# Nanobody designs against holo-[acyl-carrier-protein] synthase

The target was holo-[acyl-carrier-protein] synthase from Deltaproteobacteria bacterium ADurb.BinA179.

Target sequence: MIIGVGIDIVDAGRISALLNKHGERFQQRVFTREEILYCRRMRDPSLHFSARFAAKEAAAKALGTGFSKGIRFIDIEVSHTGGTPKILFHNRARRIADDLGVSTAHVSISHEHLMAVAIVILEKIP

Starting nanobody, numbered sequentially along the chain: QVQLVESGGGLVQAEGSLRLSCLVSGDVFFYGYLGWYRQAPGKQREFVARIYFSGSADYADSVRGRFTISKDNSKKTLYLQMGSLQPEDTAVYYCRLTLDGPYWGQGTQVTVSS

All structures were computed, and each effect described rests on a score for the predicted interface, not on a measurement.

## 1. Position 54

Alanine in place of Ser54, in the binder's CDR2, was predicted to diminish binding. The serine had donated or accepted a hydrogen bond with target Asp8, whereas alanine only grazed target Ile9, Arg14 and Glu57. A methyl group cannot stand in for a hydroxyl, which probably accounted for the loss. The starting design remained the parent.

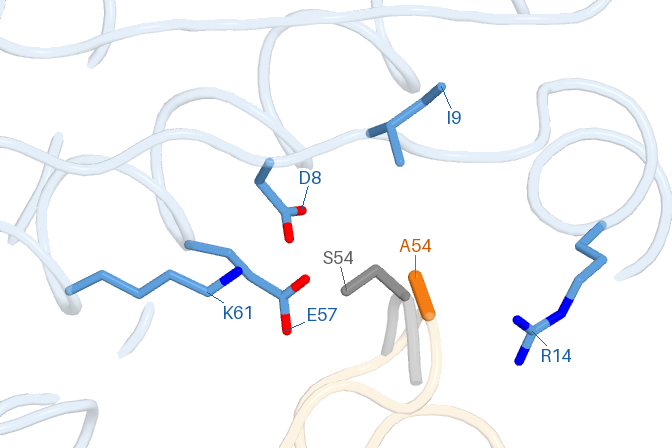
Alanine in place of Ser54 near target Asp8, Arg14 and Glu57, with the old side chain gray, the new one orange and target residues blue. Each close-up shows one of several predicted models, with close polar atoms joined by dashes; the discussion ignores those that don't recur across predictions.

## 2. Position 30

With lysine in place of Phe30 in CDR1, the modelled interface deteriorated sharply. The phenylalanine had made only marginal contact with target Leu18, and the variant could not be placed on the target with confidence. Repulsion between the new positive charge and nearby target Lys21 was a plausible cause. The replacement was discarded.

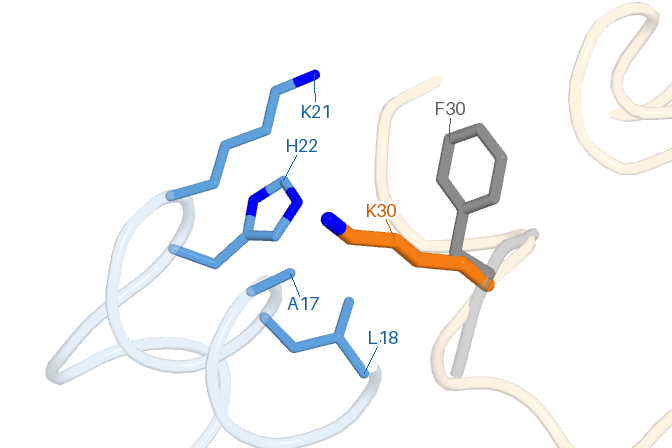
Lysine in place of Phe30, laid onto the parent's pose near target Leu18, Lys21 and His22.

## 3. Position 100

A design with tryptophan in place of Asp100 in CDR3 was far inferior by the score. The aspartate had formed a salt bridge with target Arg29, which a bulky, neutral indole cannot reproduce. No reliable pose emerged, so the importance of that charge pair could only be inferred. The parent was retained.

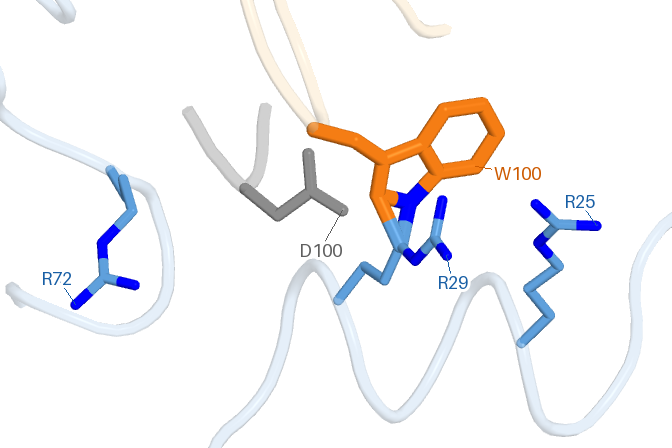
Tryptophan in place of Asp100, with target Arg25, Arg29 and Arg72.

## 4. Position 30

Aspartate in place of Phe30 was predicted to boost binding. Where the ring had merely brushed target Leu18, aspartate packed against it, formed a salt bridge with target Lys21 and hydrogen-bonded to target His22. Binder Asp27 gave up its own bridge to Lys21, binder Arg50 lost its packing on target Thr65, and framework Lys76 came near the like charge of Lys21.

Together with design 2, this suggested that the basic, helical surface here preferred an acidic partner. This design became the parent.

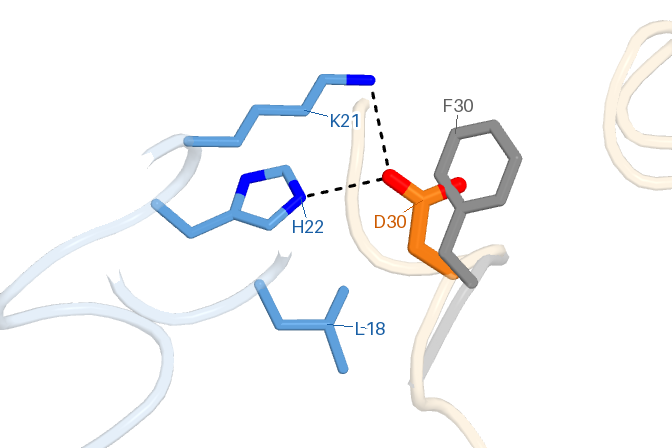
Aspartate in place of Phe30, with target Leu18, Lys21 and His22.

## 5. Positions 33, 52 and 99

This design combined valine in place of Tyr33 (CDR1) with tryptophan in place of both Tyr52 (CDR2) and Leu99 (CDR3), and was inferior by the score. Val33 kept contact with target Phe67 and Phe73 but no longer reached Gly66. Trp52 added target Ala60, Gly66 and Phe67 to the tyrosine's contacts with Glu57 and Lys61. Trp99 stayed on target Arg29 but lost Phe73.

The losses may have outweighed the wider packing at position 52, although no single replacement could be blamed. The combination was dropped.

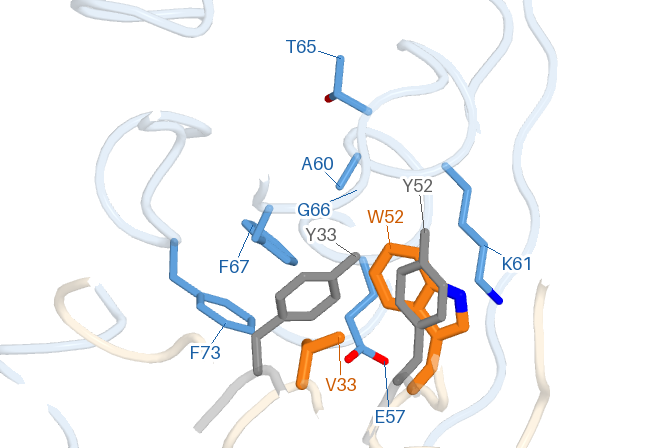
Tryptophan in place of Tyr52 and valine in place of Tyr33, with target Glu57, Lys61, Gly66, Phe67 and Phe73.

## 6. Positions 31, 53 and 99

Alanine in place of Tyr31, leucine in place of Phe53 and tyrosine in place of Leu99 were together predicted to diminish binding greatly. In the parent, Tyr31 of CDR1 lay against target Leu18, His22, Phe26 and Val30. Binder Phe53 of CDR2 occupied a largely hydrophobic pocket of target Val10, Arg14, Ile15, Leu18 and the target's own Phe53, while Leu99 packed on target Arg29 and Phe73.

The variant had no dependable pose. Removing two well-packed rings was a likely cause, but the three effects could not be separated. None was kept.

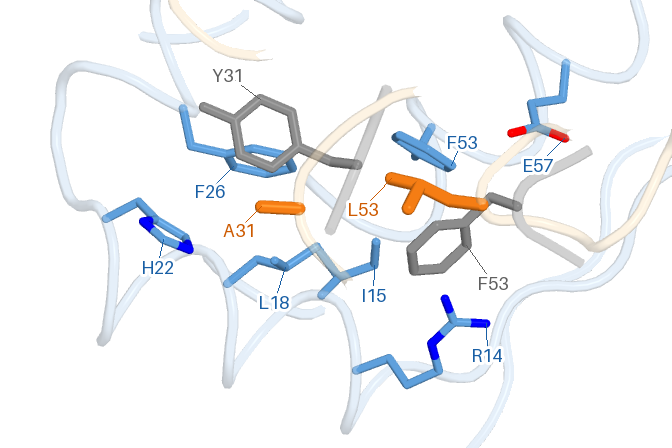
Leucine in place of binder Phe53 and alanine in place of Tyr31, with target Ile15, Leu18, His22, Phe26 and Phe53.

## 7. Positions 27, 53 and 99

The modelled interface deteriorated severely with glycine in place of Asp27, histidine in place of Phe53 and tyrosine in place of Leu99. Asp27 of CDR1 had packed on target His22 and, in this parent, paired with target Arg25. Glycine removed that charge, and histidine offered a smaller, more polar ring to the hydrophobic pocket. Either could have contributed, as could Tyr99, which design 6 also carried. The binder's position was uncertain, and the parent stood.

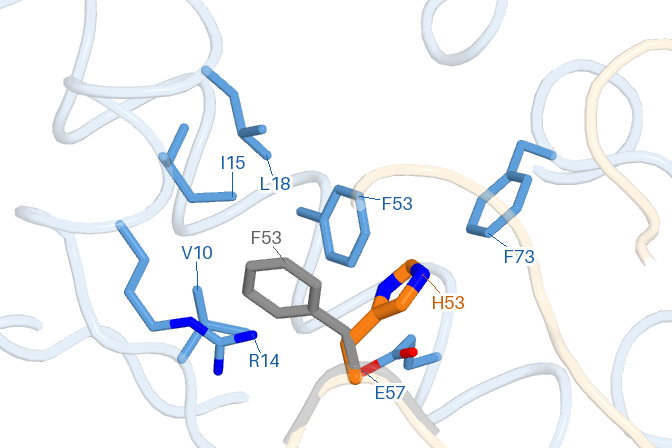
Histidine in place of binder Phe53, laid onto the parent's pose near target Val10, Ile15, Leu18 and Phe53.

## 8. Positions 31, 54 and 100

Histidine in place of Tyr31, alanine in place of Ser54 and lysine in place of Asp100 gave a design much inferior by the score. No credible pose was found. The replacements shrank a well-packed ring, removed the hydroxyl that bonded to target Asp8 and reversed the charge facing target Arg29. Ala54 had been unfavorable alone, but the share due to each was unknown. All three were rejected.

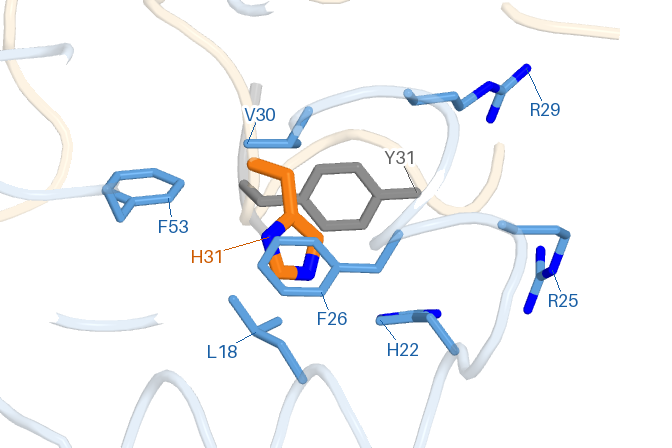
Histidine in place of Tyr31, laid onto the parent's pose near target Leu18, His22, Phe26 and Val30.

## 9. Position 53

Tyrosine in place of Phe53 was predicted to diminish binding. It preserved all the pocket packing and the backbone hydrogen bonds to target Arg14 and Glu57, and even added a hydrogen bond to Arg14. The contacts therefore did not explain the result, although burying a hydroxyl among hydrophobic side chains may have carried a cost. Phenylalanine was retained.

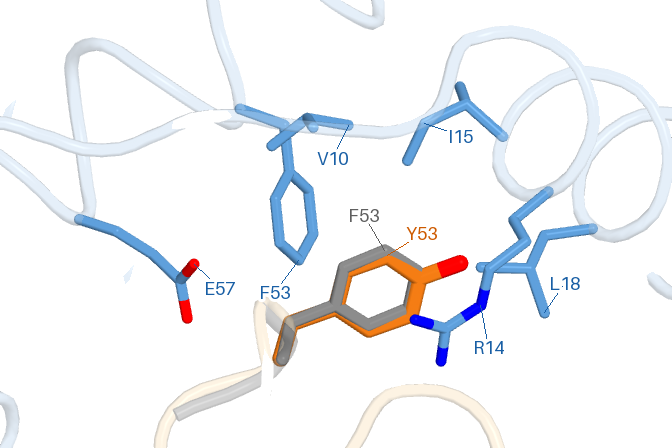
Tyrosine in place of binder Phe53, with target Val10, Arg14, Ile15, Leu18 and Phe53.

## 10. Position 53

With glutamate in place of Phe53, the modelled interface deteriorated. The acid formed a salt bridge with target Arg14 and kept the packing on target Phe53 and the backbone bond to Glu57, but it no longer packed on Val10, Ile15 or Leu18. A charge pair apparently could not compensate for the lost hydrophobic contact, and the parent was unchanged.

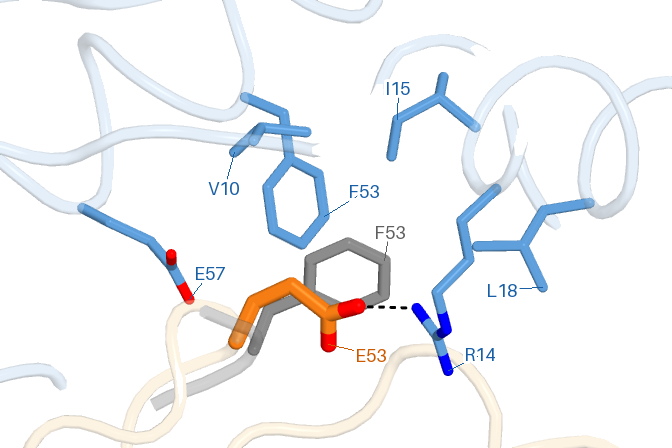
Glutamate in place of binder Phe53, with target Val10, Arg14, Ile15, Leu18 and Phe53.

## 11. Position 100

Leucine in place of Asp100 was far inferior by the score. The salt bridge to target Arg29 disappeared and the binder shifted. Leu100 packed on target Leu18, His22, Arg25 and Phe26, with a backbone hydrogen bond to Arg25, while binder Asp30 lost its hold on target Leu18 and Lys21. As in design 3, the acid seemed to help fix the binder's position, and it was kept.

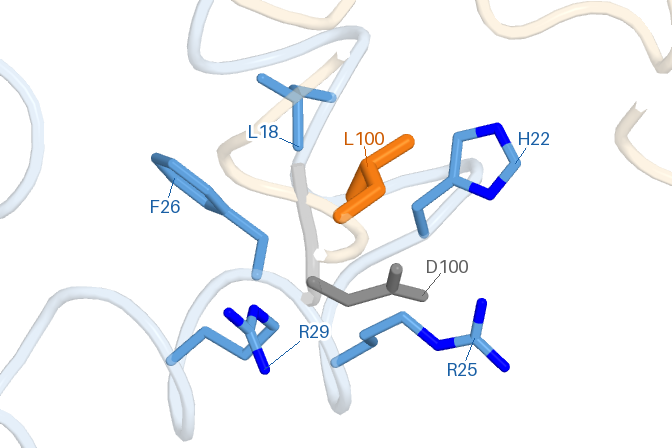
Leucine in place of Asp100, with the parent laid onto the new pose near target Leu18, His22, Arg25, Phe26 and Arg29.

## 12. Position 52

Histidine in place of Tyr52 was predicted to diminish binding substantially. Tyrosine had packed on target Glu57 and Lys61, but histidine made no consistent contact. Although CDR1 gained some packing on target Arg29, binder Arg50 lost its hydrogen bond to the backbone of target Thr65, and binder Phe53 lost target Val10. The smaller ring probably could not span the gap and steady CDR2. It was not adopted.

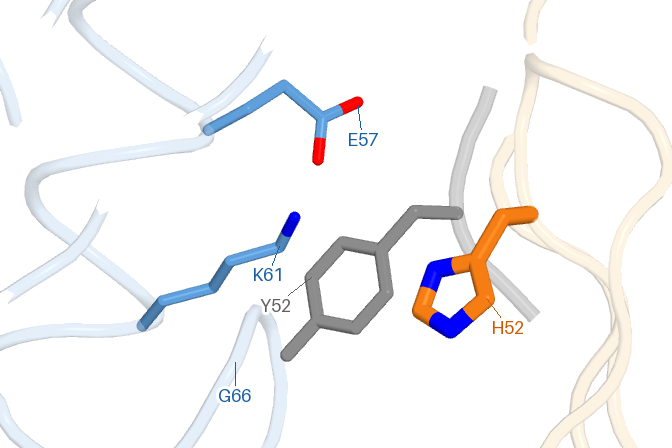
Histidine in place of Tyr52, with target Glu57, Lys61 and Gly66.

## 13. Position 33

The modelled interface improved greatly with methionine in place of Tyr33. Methionine kept the packing on target loop residues Gly66 and Phe67 but lost Phe73, and binder Arg96 lost a hydrogen bond to the Phe67 backbone. These changes did not account for the gain. Possibly an unbranched, flexible side chain fitted the loop better than a rigid ring. This design became the parent.

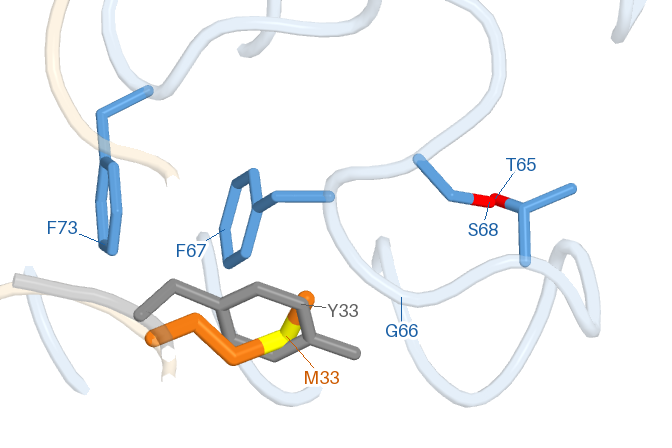
Methionine in place of Tyr33, with target Gly66, Phe67 and Phe73.

## 14. Positions 27, 30 and 53

Serine in place of both Asp27 and Asp30, with glutamate in place of Phe53, was markedly inferior by the score. Ser27 scarcely reached target His22. Ser30 made a backbone hydrogen bond to target Arg14 but lost the aspartate's contacts with Leu18, Lys21 and His22. Glu53 again traded hydrophobic packing for a salt bridge with Arg14. Weakening the CDR1 contacts and the pocket together probably caused the drop, and the parent was kept.

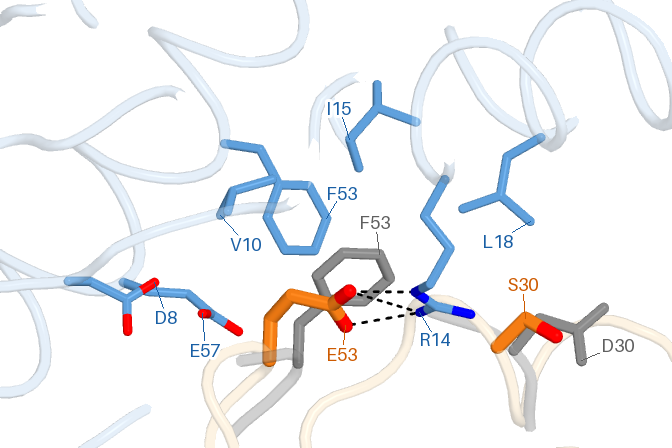
Glutamate in place of binder Phe53 and serine in place of Asp30, with target Arg14, Ile15, Leu18 and Phe53.

## 15. Positions 52, 99 and 101

Tryptophan in place of Tyr52, valine in place of Leu99 and lysine in place of Gly101 were jointly predicted to boost binding. Trp52 extended the packing on target Glu57, Lys61 and Gly66 to Ala60 and Phe67. Val99 remained on target Arg29 and exchanged packing on Phe73 for a hydrogen bond between their backbones. Lys101 in CDR3, like the glycine, only skimmed target Arg72.

Elsewhere, binder Val28 and Tyr31 gained packing on Arg29 and binder Arg96 regained its bond to Phe67, while binder Ser54 and Ser56 lost their bonds to target Asp8 and Lys61. The larger ring may have helped, but it had also appeared in the inferior design 5 and was never tested alone. All three replacements passed into the new parent.

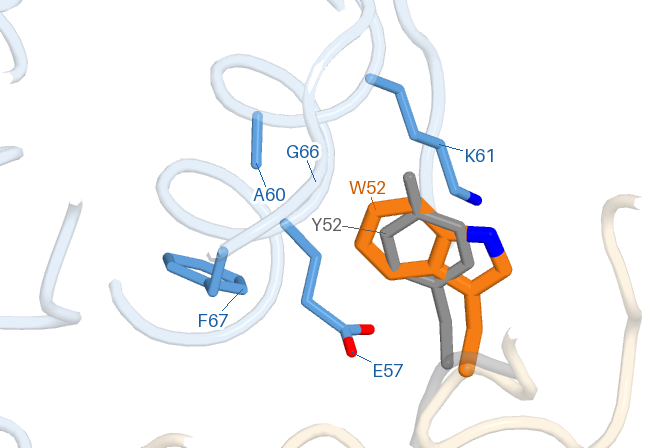
Tryptophan in place of Tyr52, with target Glu57, Ala60, Lys61, Gly66 and Phe67.

## 16. Position 53

Valine in place of Phe53 caused the modelled interface to deteriorate sharply. Of the ring's packing partners only target Phe53 remained, and the backbone bond to target Arg14 was lost, though that to Glu57 survived. The residue was hydrophobic but apparently too short to fill the pocket. Phenylalanine stayed.

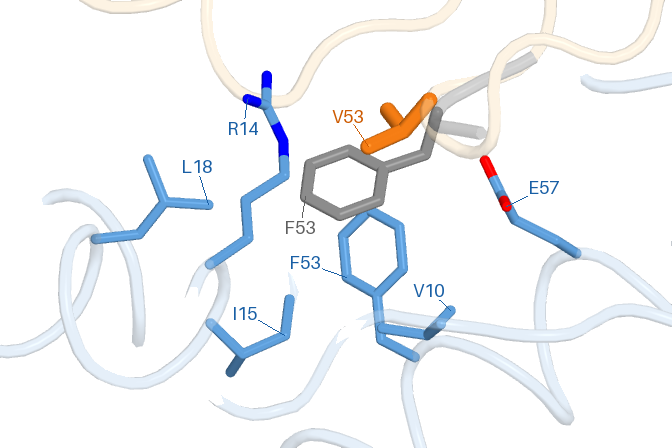
Valine in place of binder Phe53, with target Val10, Arg14, Ile15, Leu18 and Phe53.

## 17. Position 101

Arginine in place of Lys101 left predicted binding essentially unchanged. Both basic side chains made only glancing contact with target Arg72, consistent with a peripheral position. The parent kept its lysine.

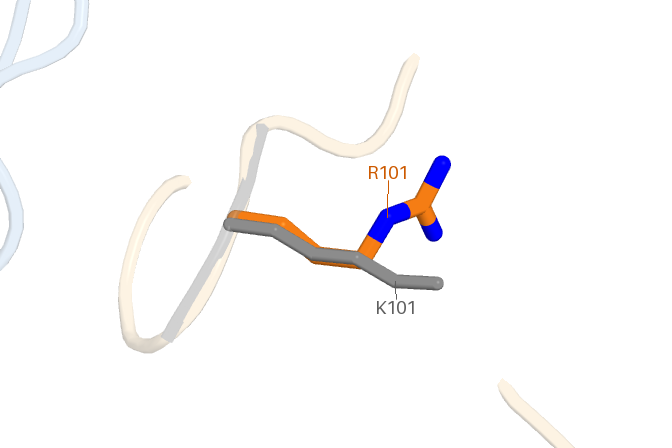
Arginine in place of Lys101, with no target residue close enough to be drawn.

## The best design and the target's preferences

Design 15 was the best overall, far superior to the start by the score and with a confidently predicted interface. It carried Asp30, Met33, Trp52, Val99 and Lys101.

Its sequence was: QVQLVESGGGLVQAEGSLRLSCLVSGDVFDYGMLGWYRQAPGKQREFVARIWFSGSADYADSVRGRFTISKDNSKKTLYLQMGSLQPEDTAVYYCRLTVDKPYWGQGTQVTVSS

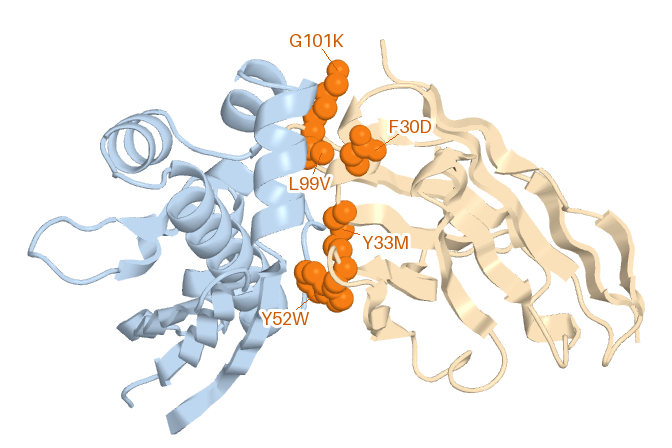
The whole final complex, with the target pale blue, the binder pale orange and side chains that differ from the start as orange spheres.

The predictions favored a large, nonpolar ring at binder position 53, in the pocket of target Val10, Arg14, Ile15, Leu18 and Phe53. Phenylalanine outperformed tyrosine, glutamate and valine. They also favored acids facing the target's basic helical residues: binder Asp30 at Lys21 and His22, and binder Asp100 at Arg29, which binder Asp27 also engaged in the best design.

At the target's Gly66–Phe67 loop, methionine was strongly preferred to tyrosine at binder position 33. Position 52 appeared to need a large aromatic reaching target Glu57 and Lys61. Binder Tyr31 packed broadly around target Phe26, and binder Arg50, Arg96, Thr98 and Val99 hydrogen-bonded to the target backbone, but their individual contributions were not isolated. Position 101 accepted either lysine or arginine.

The predictions argued against lysine at binder position 30, hydrophobic residues at 100, histidine at 52, and small or polar side chains at 53, even when these added a hydrogen bond or salt bridge.